Client: A tryptophan stands out on the helical face of my target, a YdeI/OmpD-associated family protein from the Terrabacteria group.

The target is: MTQDSMTIPLELSSALAADKEAQTIFNNLPPSHQREYIKWVEEAKKAETRVRRVQKMLEMLKQGRDDV

My starting minibinder is: MSEEEKEYEKFRKIAIKFAKEIAKEEDVVIVLDFRKTKSGRGYAFGISAGPNEEEAKKKAEKIAKEYEEESGDVEIIEVIVVPKQN

In silico complex, binder last:
Amino acid sequence: MTQDSMTIPLELSSALAADKEAQTIFNNLPPSHQREYIKWVEEAKKAETRVRRVQKMLEMLKQGRDDV
Amino acid sequence: MSEEEKEYEKFRKIAIKFAKEIAKEEDVVIVLDFRKTKSGRGYAFGISAGPNEEEAKKKAEKIAKEYEEESGDVEIIEVIVVPKQN
Repeated sequence: MTQDSMTIPLELSSALAADKEAQTIFNNLPPSHQREYIKWVEEAKKAETRVRRVQKMLEMLKQGRDDV
Repeated sequence: MSEEEKEYEKFRKIAIKFAKEIAKEEDVVIVLDFRKTKSGRGYAFGISAGPNEEEAKKKAEKIAKEYEEESGDVEIIEVIVVPKQN
């Protein structure tokens, strides 16, 4: 299976790799939803802000799960 | 009240709580764009931040427009502005 088109920020990819539940949920999101999360992290200029946003985002993925 | 509406309200409350926390921690204005998929009942939100409402809304509008034009699979159903919390 070939999957391309999206560059995932390091902070997000690292956090997802460390959290199998969040990784599974993220992978099952439509690409359009995945792209929104990626853009949100990318808007942060400072690394510490990106990490903070990633942590909040992973919490959201587990609590406010999108239907696919 | 339908199960779909109950799910949206729960999702919405969580997203607003999240946005308020970010607004306080980062001292920014947050704009939430709530969306549903055109094909089903799925919900999502877009989130944008700026130093003031004008800037945050501008980012939100640009992202939402590009996303809608690019994908075409979502519809914006609610927009909420979360002011600075400090």

Consultant: That is target W40, which meets binder I22, I47 and A49. Every structure and outcome here comes from computation, with no affinity measured.

Client: Binder Y67, in the second helix, contacts target S32 and H33, hydrogen bonding to the serine. How would Y67->M fare?

Consultant: Likely on par, so the start remains the current lead. Methionine keeps the H33 contact, and new contacts elsewhere may offset the lost bond.

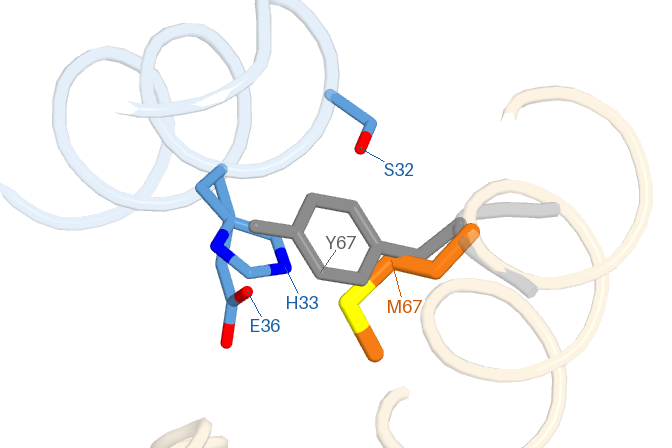
Y67->M near target S32, H33 and E36, with the old side chain gray, the new orange and target residues blue. Dashes in these pictures mark polar contacts in a single prediction; the text counts only contacts that most of the models share.

Client: Binder E70 pairs with target R35, while S71 has no steady partner. Which way does binding move with E70->P/S71->N?

Consultant: Downward, by prediction, with no reliable placement. Proline removes the charge and may disturb the helix, though either mutation could be responsible.

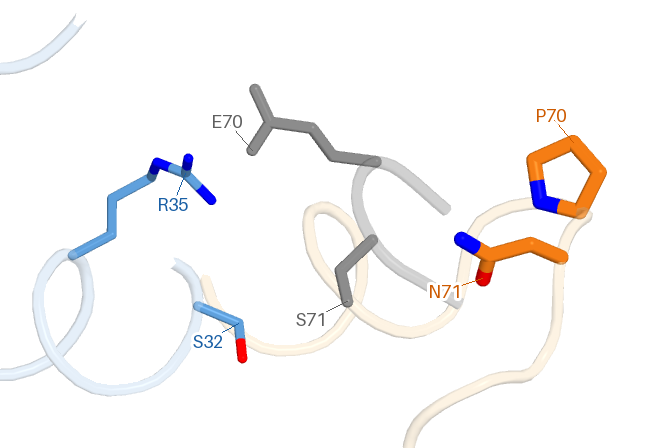
E70->P/S71->N overlaid on the earlier pose, near target S32 and R35.

Client: Explain E21->I, where the binder's first helix has a salt bridge to target K56.

Consultant: It is predicted to impair binding, leaving the pose uncertain. Isoleucine cannot balance the lysine's charge, which probably explains the loss.

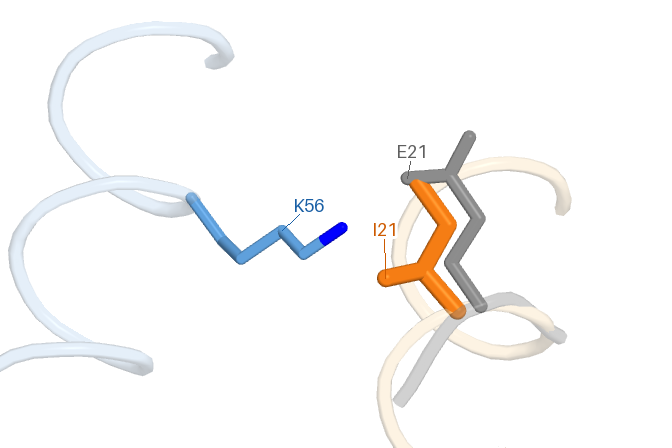
E21->I overlaid on the earlier pose, beside target K56.

Client: Binder E26 pairs with target R53, and loop residue R41 grazes target D67. How would E26->L/R41->Y compare?

Consultant: Likely worse, without a dependable pose. Both mutations remove a charge facing its opposite, so the blame is unclear.

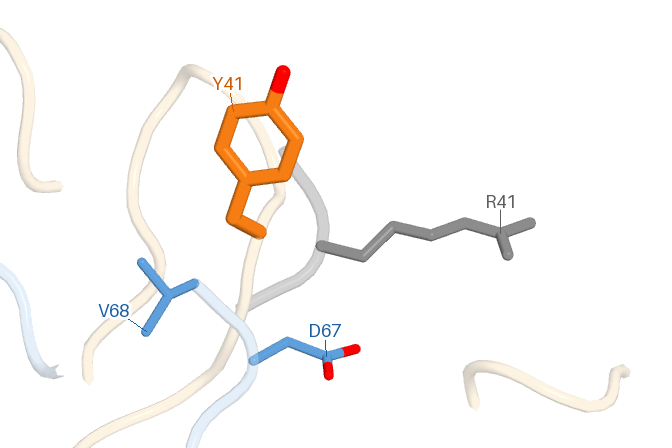
R41->Y overlaid on the earlier pose, near target D67 and V68.

Client: Binder F18, in the first helix, rests against target K56 and M60, and strand residue S48 skims W40. Where does F18->N/S48->Q take binding?

Consultant: Sharply upward in the prediction, making this the current lead. N18 keeps both contacts and hydrogen bonds to target E59, while Q48 only brushes E36, W40 and E43. An amide may suit that charged neighborhood better than a ring, but neither mutation is isolated.

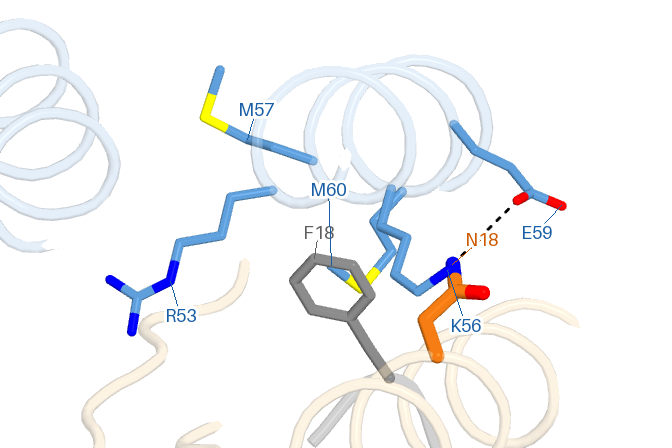
F18->N among target K56, E59 and M60.

Client: On the binder's second strand, F45 touches target Y37, M60 and L61, with a backbone bond to Y37. Binder I63 meets E36. What does F45->H/I63->L do?

Consultant: Predicted binding is about unchanged, so we keep the current lead. H45 retains only M60, and L63 still meets E36. The phenyl ring's wider contacts may be dispensable.

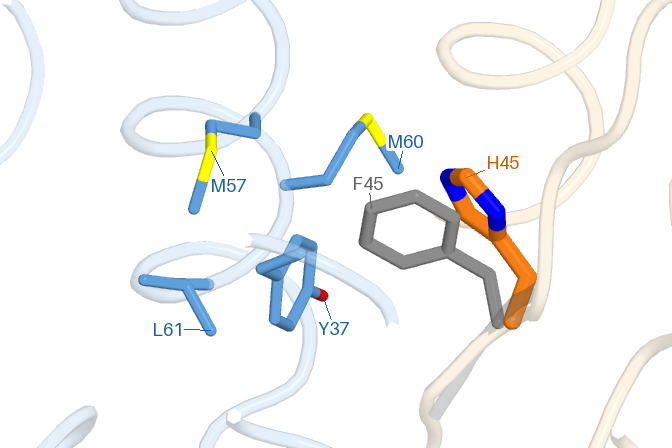
F45->H near target Y37, M60 and L61.

Client: Binder E25 pairs with target R52, and binder I47 lies against W40. How would E25->D/I47->W fare?

Consultant: Likely far worse. The pose shifts, D25 hardly reaches R52, and W47 lies against target Y37, M57 and M60. Binder N18 loses its bond to E59. A shorter acid and a bulkier ring could both upset the fit.

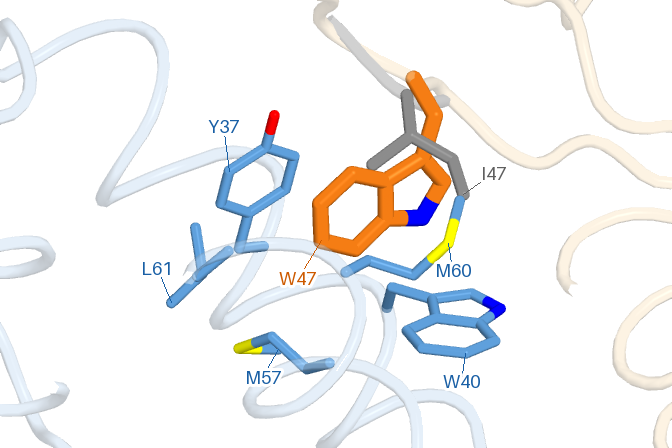
I47->W near target Y37, W40 and M60, with the old binder overlaid on the new pose.

Client: Binder loop residue T37 grazes target D66 and D67, while Y67 contacts S32 and bonds to H33. Which direction with T37->K/Y67->I?

Consultant: Steeply downward, as modelled, with no trustworthy pose. Beta-branched isoleucine may suit the helix poorly, or lysine may crowd the loop.

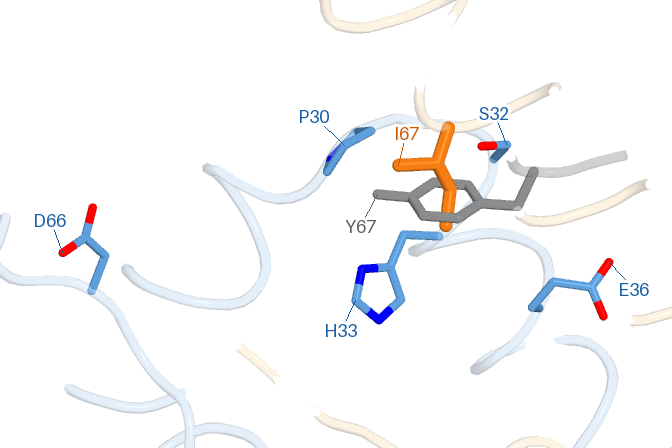
Y67->I near target S32, H33 and E36.

Client: Binder R35, on the first strand, bonds to target H33 and pairs with E36. Binder E70 pairs with the target's own R35. Explain R35->Q/E70->V.

Consultant: It is expected to impair binding severely, and the placement is uncertain. Removing the charge at both salt bridges is a plausible cause.

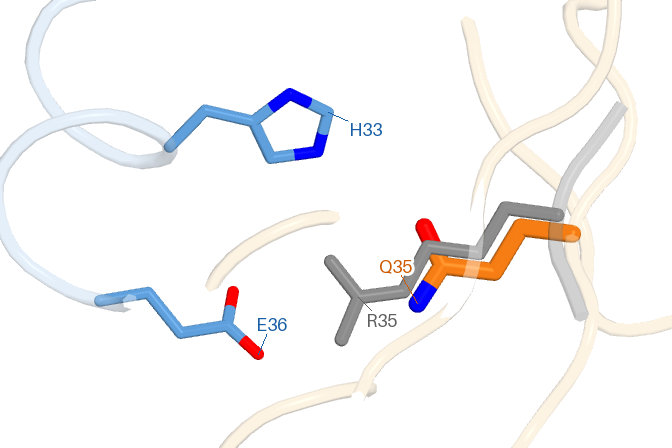
R35->Q overlaid on the earlier pose, near target H33 and E36.

Client: And how would R35->N alone compare, at that same binder position?

Consultant: Likely far worse. Asparagine still bonds to target H33, but the E36 salt bridge disappears and the pose shifts. That points to arginine's charge and reach as what matters.

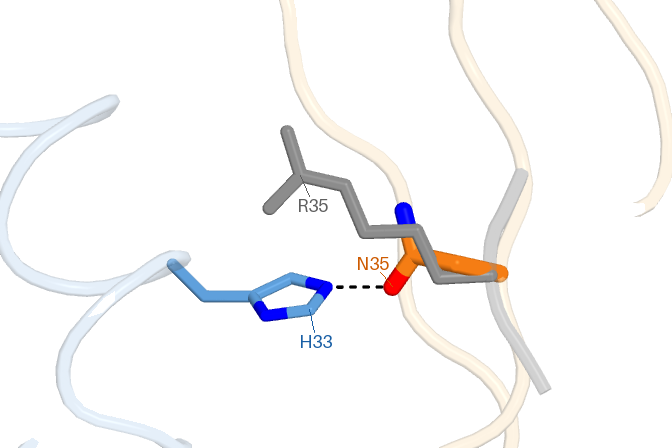
R35->N beside target H33, with the old binder overlaid on the new pose.

Client: Binder E26 touches target T49 as well as R53, and E70 still pairs with target R35. Which way with E26->Y/E70->K?

Consultant: Far downward in the model, which finds no convincing pose. Both acids are gone, and lysine would face an arginine, probably adding repulsion.

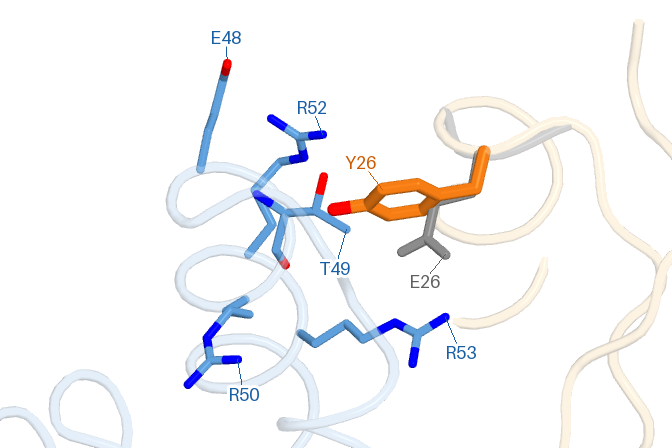
E26->Y overlaid on the earlier pose, near target T49 and R53.

Client: In the binder's first helix, F11 covers target Q63 and G64, and E25 pairs with R52. What does F11->T/E25->W do?

Consultant: It weakens predicted binding. T11 scarcely reaches its partners, and W25 leans on R52 without balancing its charge. Either loss could account for it.

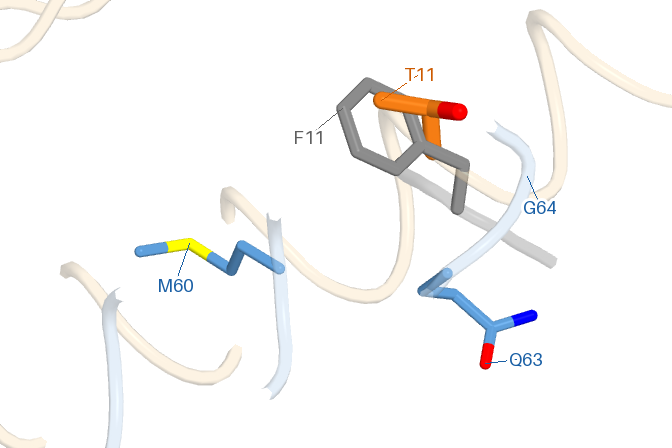
F11->T near target M60, Q63 and G64.

Client: Binder E7, early in that helix, has no consistent target contact. How would E7->K fare?

Consultant: Likely better, and it becomes the current lead. K7 forms a salt bridge with target D67 and hydrogen bonds to the R65 backbone. A positive charge presumably suits this acidic loop better than another acid.

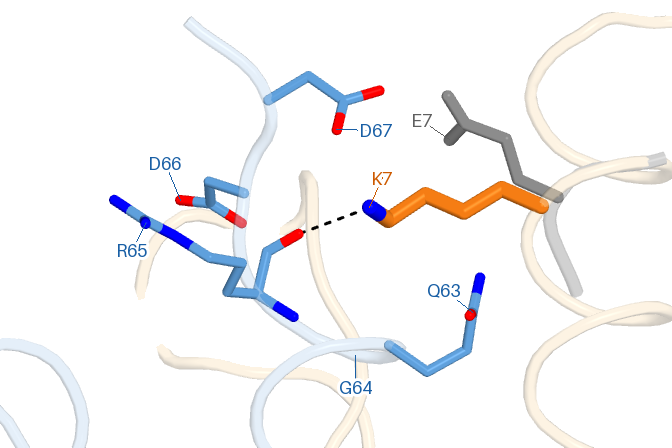
E7->K beside target R65, D66 and D67.

Client: Binder E21 still pairs with target K56. Where does E21->I take binding in this background?

Consultant: Downward again, by prediction. Isoleucine does touch K56, but nonpolar contact apparently cannot replace the salt bridge.

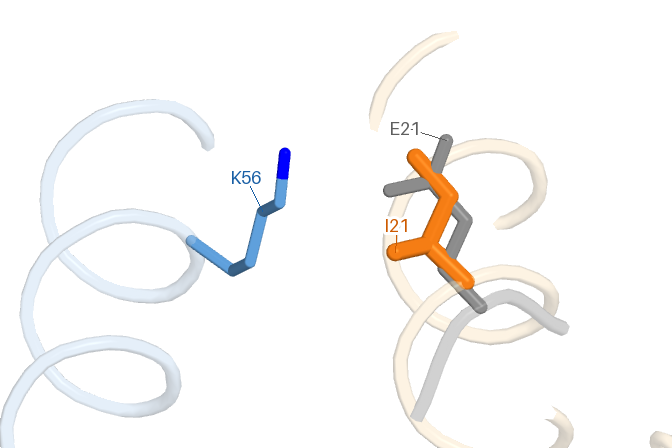
E21->I beside target K56.

Client: Binder E26 meets target T49 and R53, and K59, in the binder's second helix, pairs with target E43. Explain E26->L/K59->L.

Consultant: It greatly impairs predicted binding, and no credible pose emerges. Neither leucine can form a salt bridge. Every design replacing E26 has lost ground, though always with another mutation alongside.

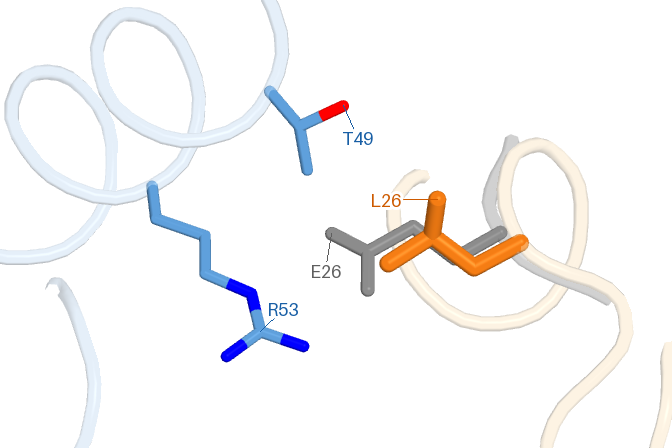
E26->L overlaid on the earlier pose, near target T49 and R53.

Client: Binder F45 now touches target Y37, M57, M60 and L61, and Y67 meets S32 and E36. How would F45->Q/Y67->L compare?

Consultant: Likely better, so it becomes the current lead. Q45 keeps the backbone bond to Y37 and the M60 contact, and L67 rests on S32 and H33. Binder F11 and I14 gain contact with M60. Smaller side chains may let the helix settle, but the contacts don't clearly explain the gain or apportion it.

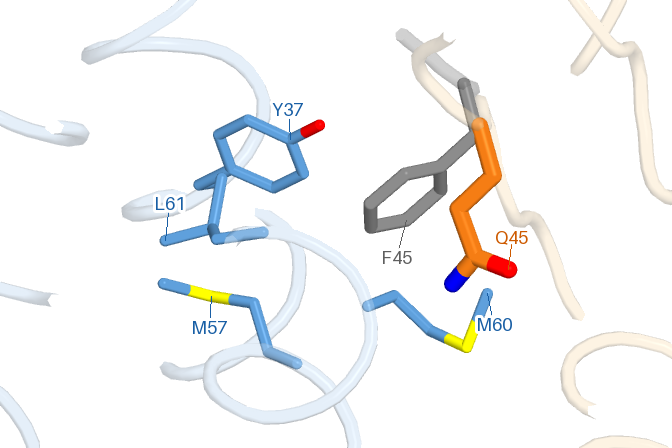
F45->Q near target Y37, M57, M60 and L61.

Client: Binder E25 pairs with target R52, and Q48 brushes E36, W40 and E43. Which direction with E25->Q/Q48->M?

Consultant: Downward, as computed. Q25 hydrogen bonds to R52, and M48 only skims W40. Losing the charge pairing may matter, as in the other designs replacing E25, though none isolates it.

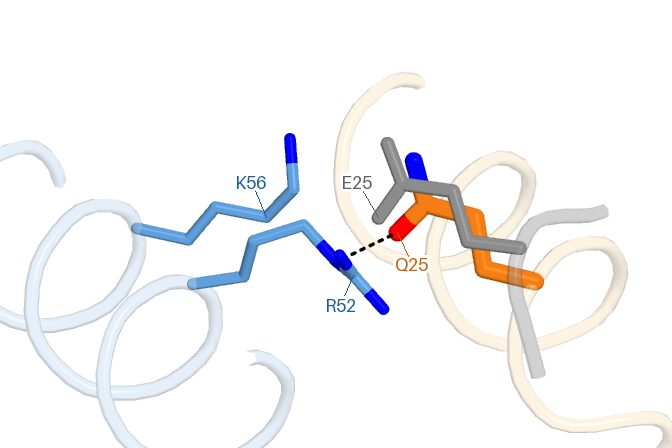
E25->Q near target R52 and K56.

Client: In the binder's loop, T37 now hydrogen bonds to target D66, and R41 grazes D66 and D67. What does T37->R/R41->Y do?

Consultant: It is predicted to impair binding. R37 only brushes target L29, Y41 meets V68, and binder S39 also loses its bond to D66. The loop's hold on that aspartate seems to suffer.

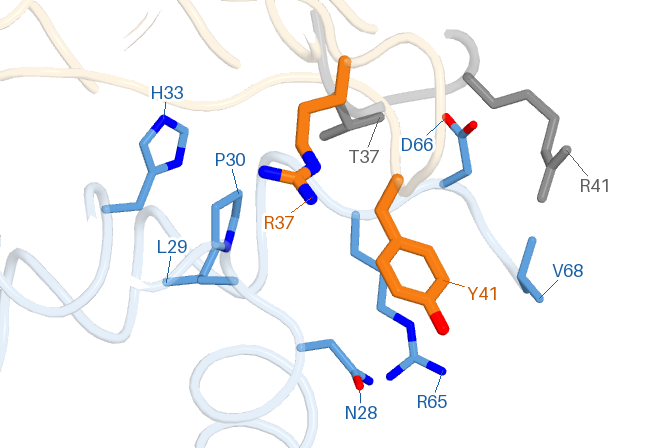
T37->R/R41->Y near target L29, D66 and V68, with the old binder overlaid on the new pose.

Client: Which design is best overall?

Consultant: The one carrying E7->K/F18->N/F45->Q/S48->Q/Y67->L. It is predicted to bind far better than the start, with a confidently modelled interface.

Its sequence is: MSEEEKKYEKFRKIAIKNAKEIAKEEDVVIVLDFRKTKSGRGYAQGIQAGPNEEEAKKKAEKIAKELEEESGDVEIIEVIVVPKQN

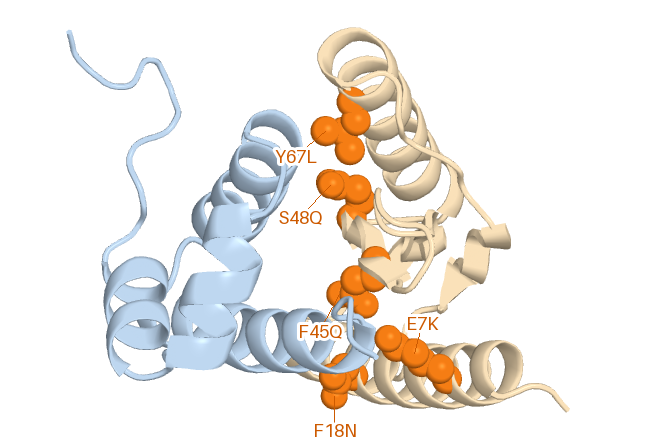
The final complex, target pale blue and binder pale orange, with side chains that differ from the start as orange spheres.

Client: So what does this target want from a binder?

Consultant: The predictions favor a nonpolar center surrounded by matched charges. Binder I22, I47 and A49 cover target W40, while F11, I14 and A15 cover M60.

Single mutations give the clearest support: lysine at binder 7 for target D67, glutamate at 21 for K56, and arginine at 35 for E36. Paired mutations suggest keeping binder E25, E26, K59 and E70, which face target R52, R53, E43 and R35 respectively.

The favored design also has asparagine at binder 18 bonding to target E59, and small polar residues at 37 and 39 holding D66. Binder 45 and 67 need not be aromatic, with glutamine and leucine serving well together.

The predictions argue against neutralizing or reversing the paired charges and, more tentatively, against shrinking binder F11, putting a bulky ring at 47 or placing a long basic side chain at 37.